# Designing a minibinder against a Chryseolinea Por secretion system sorting domain

The binder covered a patch of strands and neighbouring loops on a Por secretion system C-terminal sorting domain-containing protein from Chryseolinea. Aromatic and aliphatic side chains shared this surface with charged ones, facing the strands of a 73-residue minibinder.

Target sequence: MKPVIYPNPADEFIRIDNSNLCINLYTALGHEVPIVVTPRSDGQYMQVRHLPEGMYFIRTNDHENIALQKVIVLHDR

Starting binder: MVAVILVREGDELLAFPMIYENGRLVDANAYAIRSKGKSNEELFEELKSMVSKDYPEGEAKKILEVVRKALNQ

Predicted starting complex, target first:
């Protein structure tokens, strides 16, 4: 099952509602982006404030399933 | 125009289709499949199933033509 990921668009962080996932981030051109993920009681929080605005794909892997989910980073808030 | 970047990473194949109109990127997507022990035909059929769910038949065909060429490289 795909995790719930929000907000989208995101400014400061993206919350992933499952704590047991491996998470990677890719640009729309397939380049992996270094990320900082902070575990919290209600999920994992990926910092995106430092990323250029644009389209990205979050890869999540829970040992059984791989998902790639589109997210937009937008900073004019 | 359609372009596809394939990334072979460990036991996975990642596919990044990109759709351009007038030189501008108007859509992009990303797919991941497990690739270990699979032929190019098997990989293509899995990608075909995923792409066909996201795109109308004509657009899916264009994407998959590029995917097939990239797999055979």
């Amino acid at each position: 099952m795909k995790p719930v990921i929000y907000p989208n668009p995101a400014d400061e962080f993206i919350r992933i509602d499952n704590s047991n996932l491996c998470i990677n981030l890719y640009t729309a051109l397939g380049h992996e982006v270094p990320i900082v993920v902070t575990p919290r009681s209600d999920g994992q929080y990926m910092q995106v404030r430092h990323l250029p605005e644009g389209m990205y794909f979050i890869r999540t892997n829970d040992h059984e399933n791989i998902a790639l989910q589109k997210v937009i980073v937008l900073h004019d808030r | 125009m359609v372009a596809v970047i394939l990334v072979r990473e460990g036991d996975e194949l990642l596919a990044f289709p990109m759709i351009y109109e007038n030189g501008r990127l108007v859509d992009a997507n990303a797919y991941a499949i497990r690739s270990k022990g699979k032929s190019n035909e098997e990989l293509f059929e899995e990608l075909k199933s995923m792409v066909s769910k996201d795109y109308p038949e004509g657009e899916a065909k264009k994407i998959l033509e590029v995917v097939r060429k990239a797999l055979n490289q």

All structures and binding effects here were predicted by computation, not measured. Each design mutated the current lead, initially the starting binder, and was compared with it.

## 1. Leu14Lys and Asp27Tyr

Binder Leu14 rested against target Tyr26, while Asp27 formed a salt bridge with target Lys70. Replacing both was predicted to be deleterious. No reliable binding arrangement emerged; burying a charge or removing the salt bridge could have been responsible.

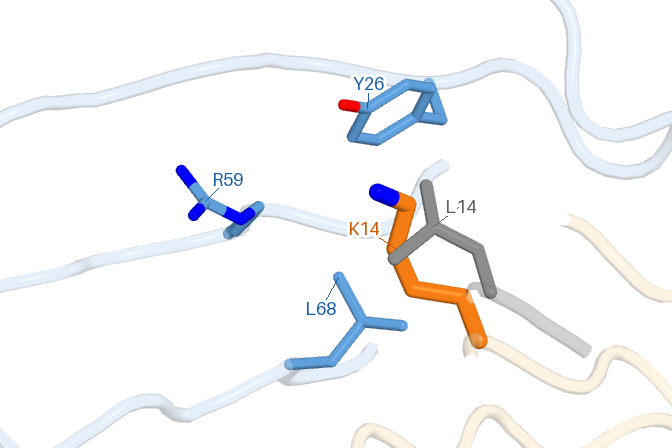
Leu14Lys near target Tyr26, Arg59 and Leu68, with the old side chain gray, the new one orange and target residues blue. The close-ups each come from a single predicted structure, whose polar contacts are dashed; the text counts only contacts that most of the models share.

## 2. Ile5Val and Arg34Trp

Binder Ile5 touched target Leu29, and Arg34 lay against target Ile66 while hydrogen-bonding to the Glu64 backbone. The modelled interaction got stronger, making this the current lead. Val5 only grazed Leu29, and Trp34 kept the Ile66 contact without the hydrogen bond. An indole plausibly suited that greasy neighbour, though neither mutation was tested alone.

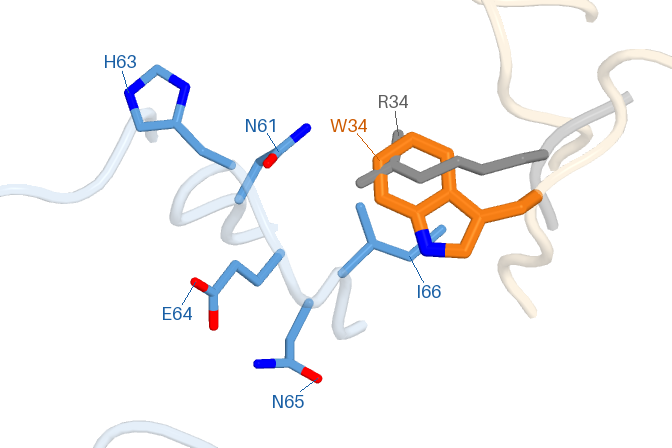
Arg34Trp beside target Asn61, His63, Glu64, Asn65 and Ile66.

## 3. Lys61Glu

Lys61, in the binder's second helix, had no lasting contact with the target. Reversing its charge was predicted to be neutral, so the lead stood. Glu61 also stayed off the interface, probably explaining the indifference, although binder Leu14 now reached target Arg59.

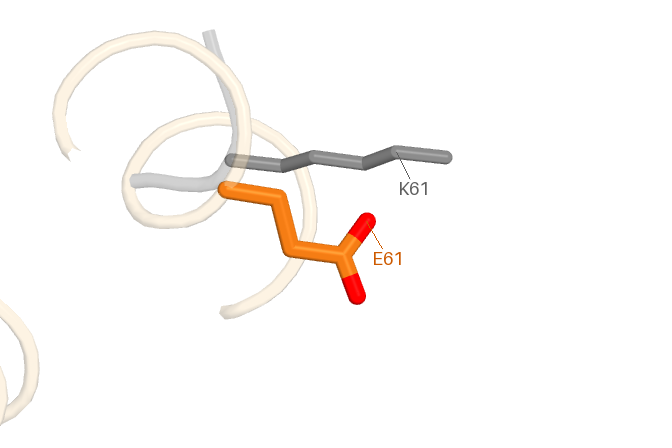
Lys61Glu, with no target residue close enough to draw.

## 4. Ala30Gly

Ala30, on the binder's third strand, pressed against target Phe57 and Leu68. Removing its methyl group had a positive predicted effect and was carried forward. Gly30 hardly touched either residue, but binder Leu14 and Phe16 gained contact with Leu68, and Ala32 with target Ala67. The smaller residue may have let the sheet settle closer.

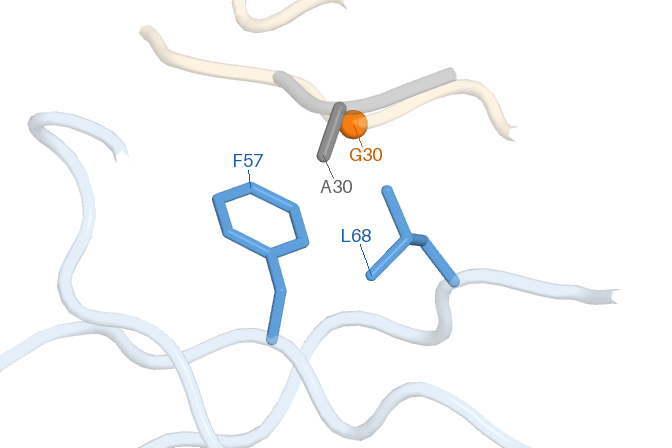
Ala30Gly facing target Phe57 and Leu68.

## 5. Leu14Phe and Phe16Leu

Binder Leu14 contacted target Tyr26 and Leu68, while Phe16 touched those along with target Gly30 and Phe57. Swapping the two was predicted to be strongly deleterious. The complex could not be modelled with confidence, suggesting that shape mattered here beyond overall hydrophobicity.

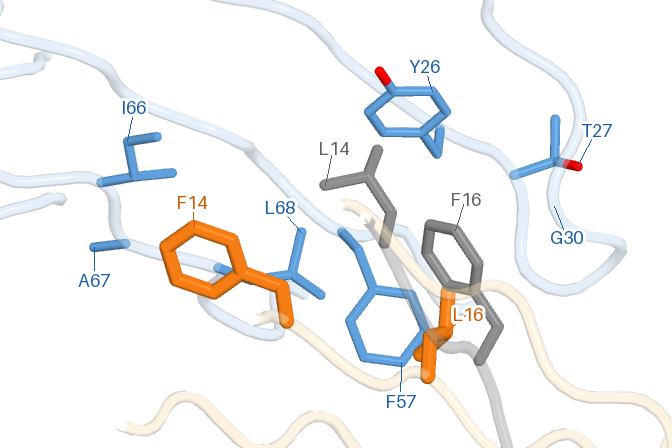
Leu14Phe and Phe16Leu amid target residues including Tyr26, Phe57 and Leu68.

## 6. Glu12Phe and Phe16Trp

Binder Glu12 made a salt bridge with target Arg59, hydrogen-bonded to Asn61 and touched Ile66. Phe16 occupied the patch around target Tyr26 and Phe57. With both enlarged, the modelled interaction got much weaker. No trustworthy placement was found, so crowding by either ring remained only a guess.

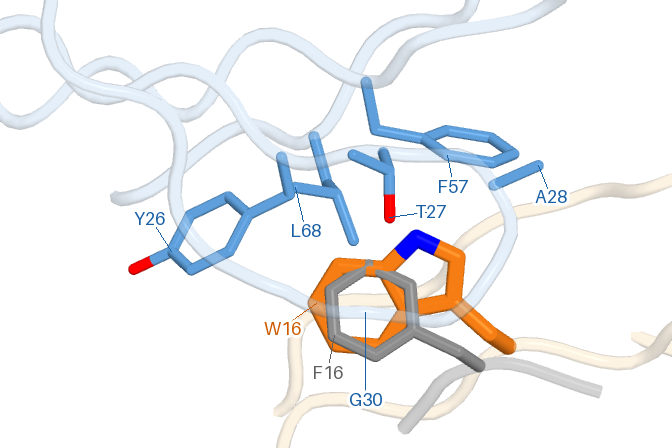
Phe16Trp near target residues including Tyr26, Phe57 and Leu68.

## 7. Pro17Val

Pro17 sat in the binder's second strand without consistently touching the target. Valine was predicted to be beneficial and joined the lead. It made no steady contact either, but it restored a backbone NH and generally suits strands, so it may have regularised the sheet. Binder Trp34 gained packing against target Glu64, while Glu9 lost both its hydrogen bond to target Tyr26 and its proximity to the like-charged Glu32.

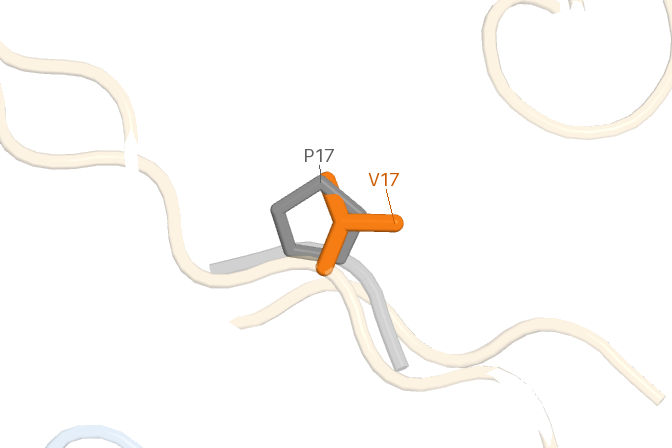
Pro17Val, with no target residue near enough to show.

## 8. Ala32Gln

Binder Ala32 nestled against target Ile66, Ala67 and Leu68. The predicted effect of glutamine was strongly negative. Gln32 added hydrogen bonds to the Ala67 and Leu68 backbone, but the binder lost Leu14's contact with Leu68, Asp27's salt bridge and a hydrogen bond from Trp34 to the Glu64 backbone. The longer side chain probably pushed the surfaces out of alignment.

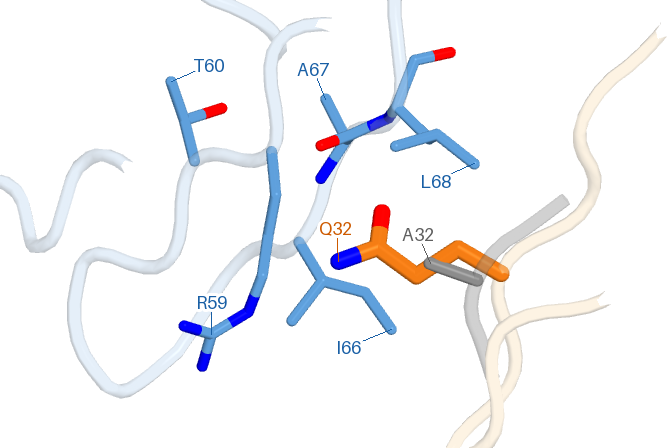
Ala32Gln near target residues including Ile66, Ala67 and Leu68.

## 9. Met18Phe

Binder Met18 lay against the target's Ala28 and Leu29 loop. Phenylalanine made the modelled interaction much weaker. The ring traded Leu29 for target Phe57, while binder Ala28 lost Phe57 and Leu14 lost target Leu68. Its rigid bulk seemingly disrupted the neighbouring packing.

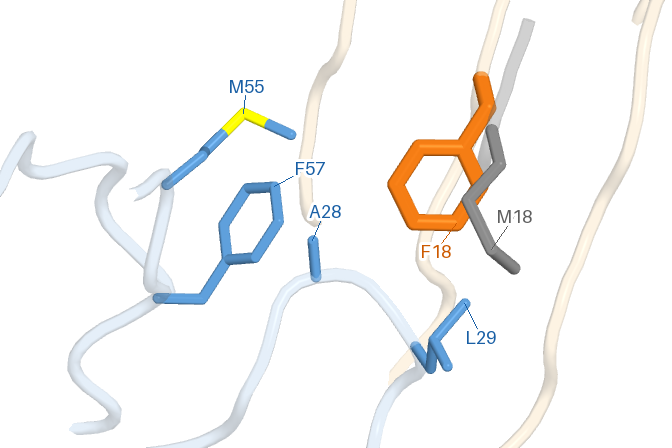
Met18Phe beside target Ala28, Leu29, Met55 and Phe57.

## 10. Met18Gln and Trp34His

Binder Met18 touched target Ala28 and Leu29; Trp34 covered target Glu64 and Ile66 and hydrogen-bonded to the Glu64 backbone. This pair was predicted to be neutral and was not kept. Gln18 retained Leu29, His34 retained only the hydrogen bond, and binder Leu25 reached target Met55. Gains and losses may have cancelled.

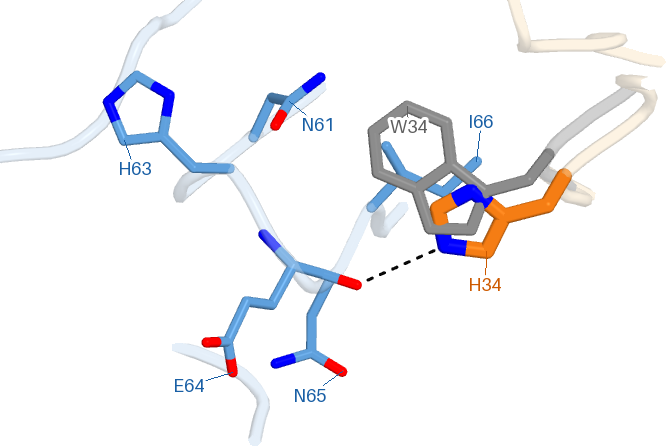
Trp34His beside target Asn61, His63, Glu64, Asn65 and Ile66.

## 11. Glu12Ala and Phe16His

Binder Glu12 engaged target Arg59, Asn61 and Ile66, and Phe16 contacted target Tyr26, Gly30, Phe57 and Leu68. The modelled interaction was about unchanged, leaving the lead in place. Ala12 made little contact and binder Asp27 lost its salt bridge. However, His16 touched target Ala28 and Phe57 and hydrogen-bonded to the Thr27 and Ala28 backbone, which perhaps compensated.

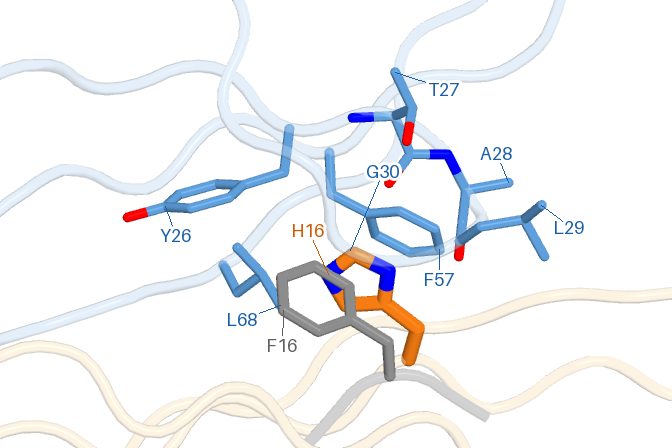
Phe16His near target residues including Tyr26, Thr27, Ala28 and Phe57.

## 12. Leu14His and Met18Asp

Binder Leu14 leaned on target Tyr26 and Leu68, and Met18 on target Ala28 and Leu29. The predicted effect was negative. His14 kept its neighbours and added target Arg59, whereas Asp18 scarcely reached the loop. Placing polar groups against nonpolar surface was a plausible cost at either site.

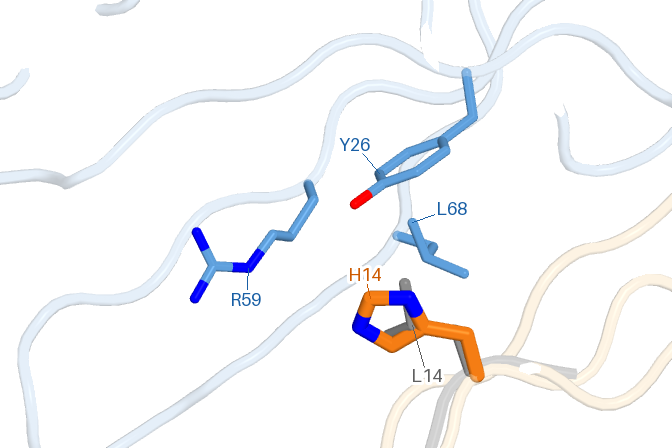
Leu14His among target Tyr26, Arg59 and Leu68.

## 13. Glu12Arg and Ala15Ile

Binder Glu12 paired with target Arg59, also contacting Asn61 and Ile66, while Ala15 just brushed target Leu68. The combination was predicted to be neutral and was set aside. Ile15 remained peripheral, and Arg12 lay against Ile66 and Arg59 despite the like charge. Binder Glu9 took over the Arg59 salt bridge, possibly offsetting that repulsion and the loss of Asp27's salt bridge.

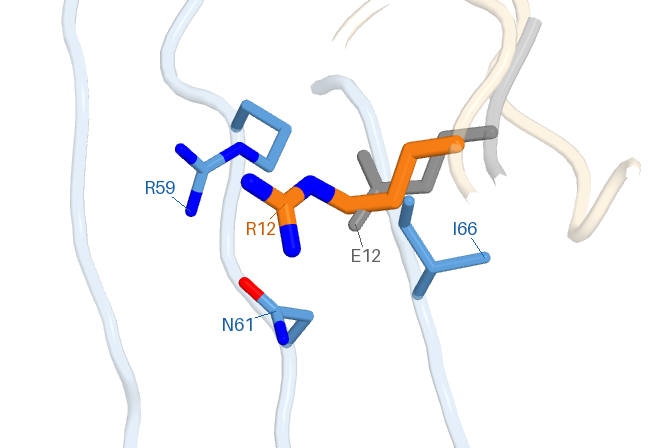
Glu12Arg near target Arg59, Asn61 and Ile66.

## 14. Ala15Met and Gly30Val

Binder Ala15 skimmed target Leu68, and Gly30 skimmed both Leu68 and Phe57. Enlarging them was predicted to be strongly deleterious, and no dependable complex resulted. Valine was the likelier culprit, since even alanine had done worse than glycine there, but the pair left that unproven.

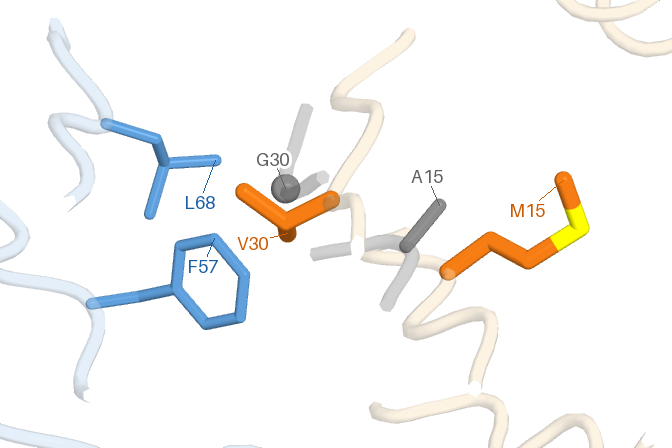
Ala15Met and Gly30Val near target Phe57 and Leu68.

## 15. Ala28Trp

Binder Ala28 touched target Phe57 and made a backbone hydrogen bond to Lys70. With tryptophan, the modelled interaction became far weaker. Trp28 kept both interactions and added packing against target Ala28, Met55 and Lys70, but binder Asp27 lost its salt bridge. Neutral designs had also lost that bridge, so strain from the bulky ring probably contributed.

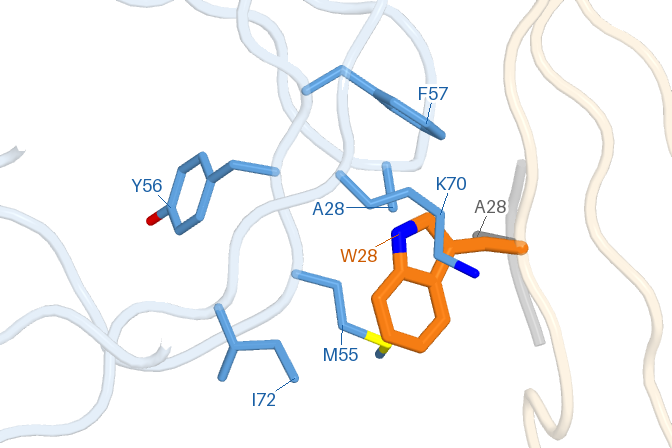
Ala28Trp among target residues including Met55, Phe57 and Lys70.

## 16. Met18Ile

Binder Met18 again started against target Ala28 and Leu29. Isoleucine made no appreciable predicted difference and was not adopted. It kept only Leu29, suggesting that the contact with target Ala28 was dispensable.

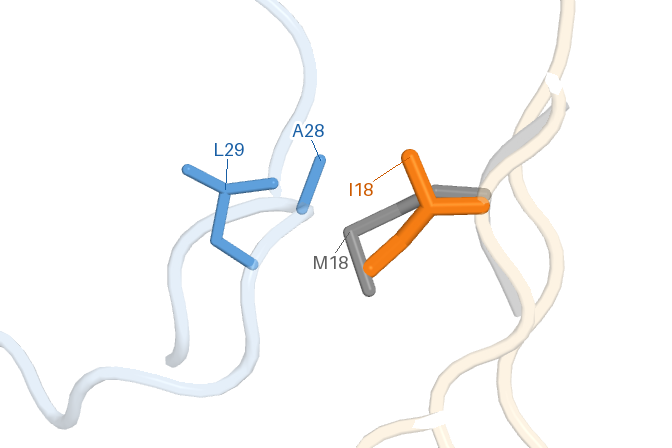
Met18Ile beside target Ala28 and Leu29.

## 17. Val5Pro

Val5, in the binder's first strand, made only glancing contact with target Leu29. Proline had a large negative predicted effect. The contacts were unchanged and did not explain this; losing a backbone NH may have destabilised the binder's sheet.

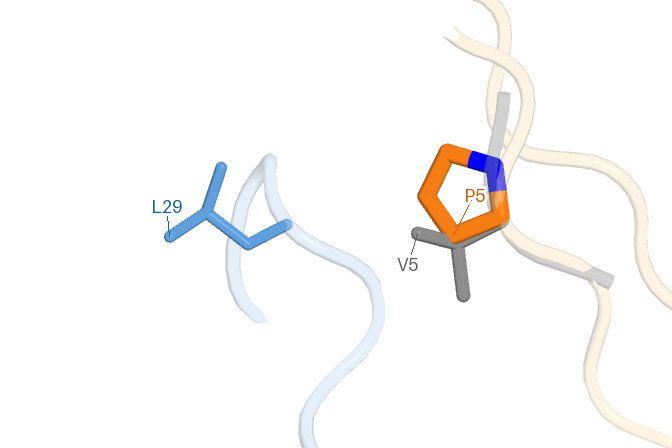
Val5Pro near target Leu29.

## 18. Glu9Leu and Met18Gln

Binder Glu9 had no persistent target contact, while Met18 touched target Ala28 and Leu29. The modelled interaction got stronger, and both mutations were kept. Leu9 settled against target Arg59, presumably along its aliphatic stem, and Gln18 retained Leu29. Leucine also removed a charge that had sometimes approached target Glu32, but neither mutation was isolated.

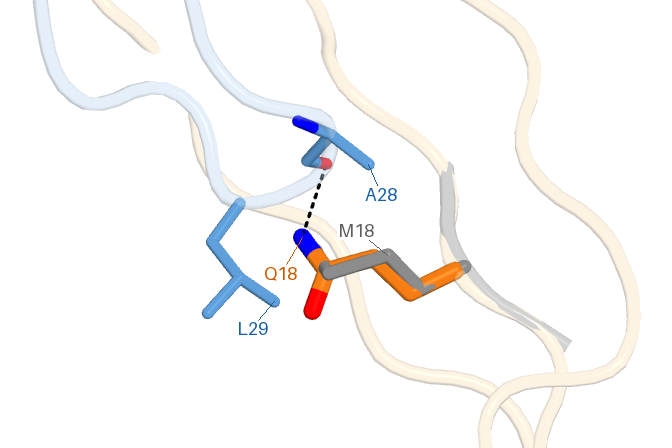
Met18Gln beside target Ala28 and Leu29.

## What this target wants from a binder

Design 18 was the best overall, carrying Ile5Val, Glu9Leu, Pro17Val, Met18Gln, Ala30Gly and Arg34Trp. Its interface was confidently modelled, and its predicted interaction was far stronger than the starting binder's.

Final binder: MVAVVLVRLGDELLAFVQIYENGRLVDANGYAIWSKGKSNEELFEELKSMVSKDYPEGEAKKILEVVRKALNQ

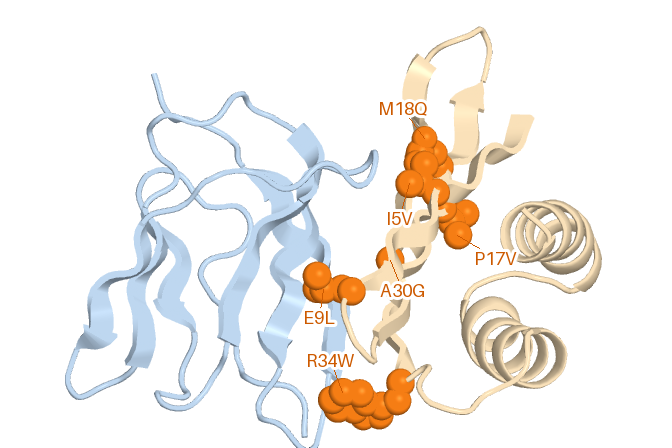
The final complex, with the target pale blue, the binder pale orange and mutated side chains as orange spheres.

The predictions favored a close hydrophobic fit over target Tyr26, Phe57, Ile66 and Leu68. Binder Leu14 and Phe16 supplied the central packing, although His16 was tolerated in one pair. Beside them, small residues did best: Ala28, Gly30 and Ala32.

Around the edges, the favored design had Leu9 against target Arg59, Trp34 against Ile66 and Glu64, and Leu25 against Met55. A medium, uncharged side chain at binder position 18 met target Leu29. Binder Glu12 and Asp27 paired with target Arg59 and Lys70, though neither salt bridge appeared indispensable.

The predictions argued against bulk at binder positions 28 and 32, and probably 30, against phenylalanine at 18, and against proline at strand positions 5 and 17. Charges at 14 or 18 looked risky but were tested only in pairs. Extra contacts from a larger side chain were no guarantee of stronger predicted binding when its neighbours lost theirs.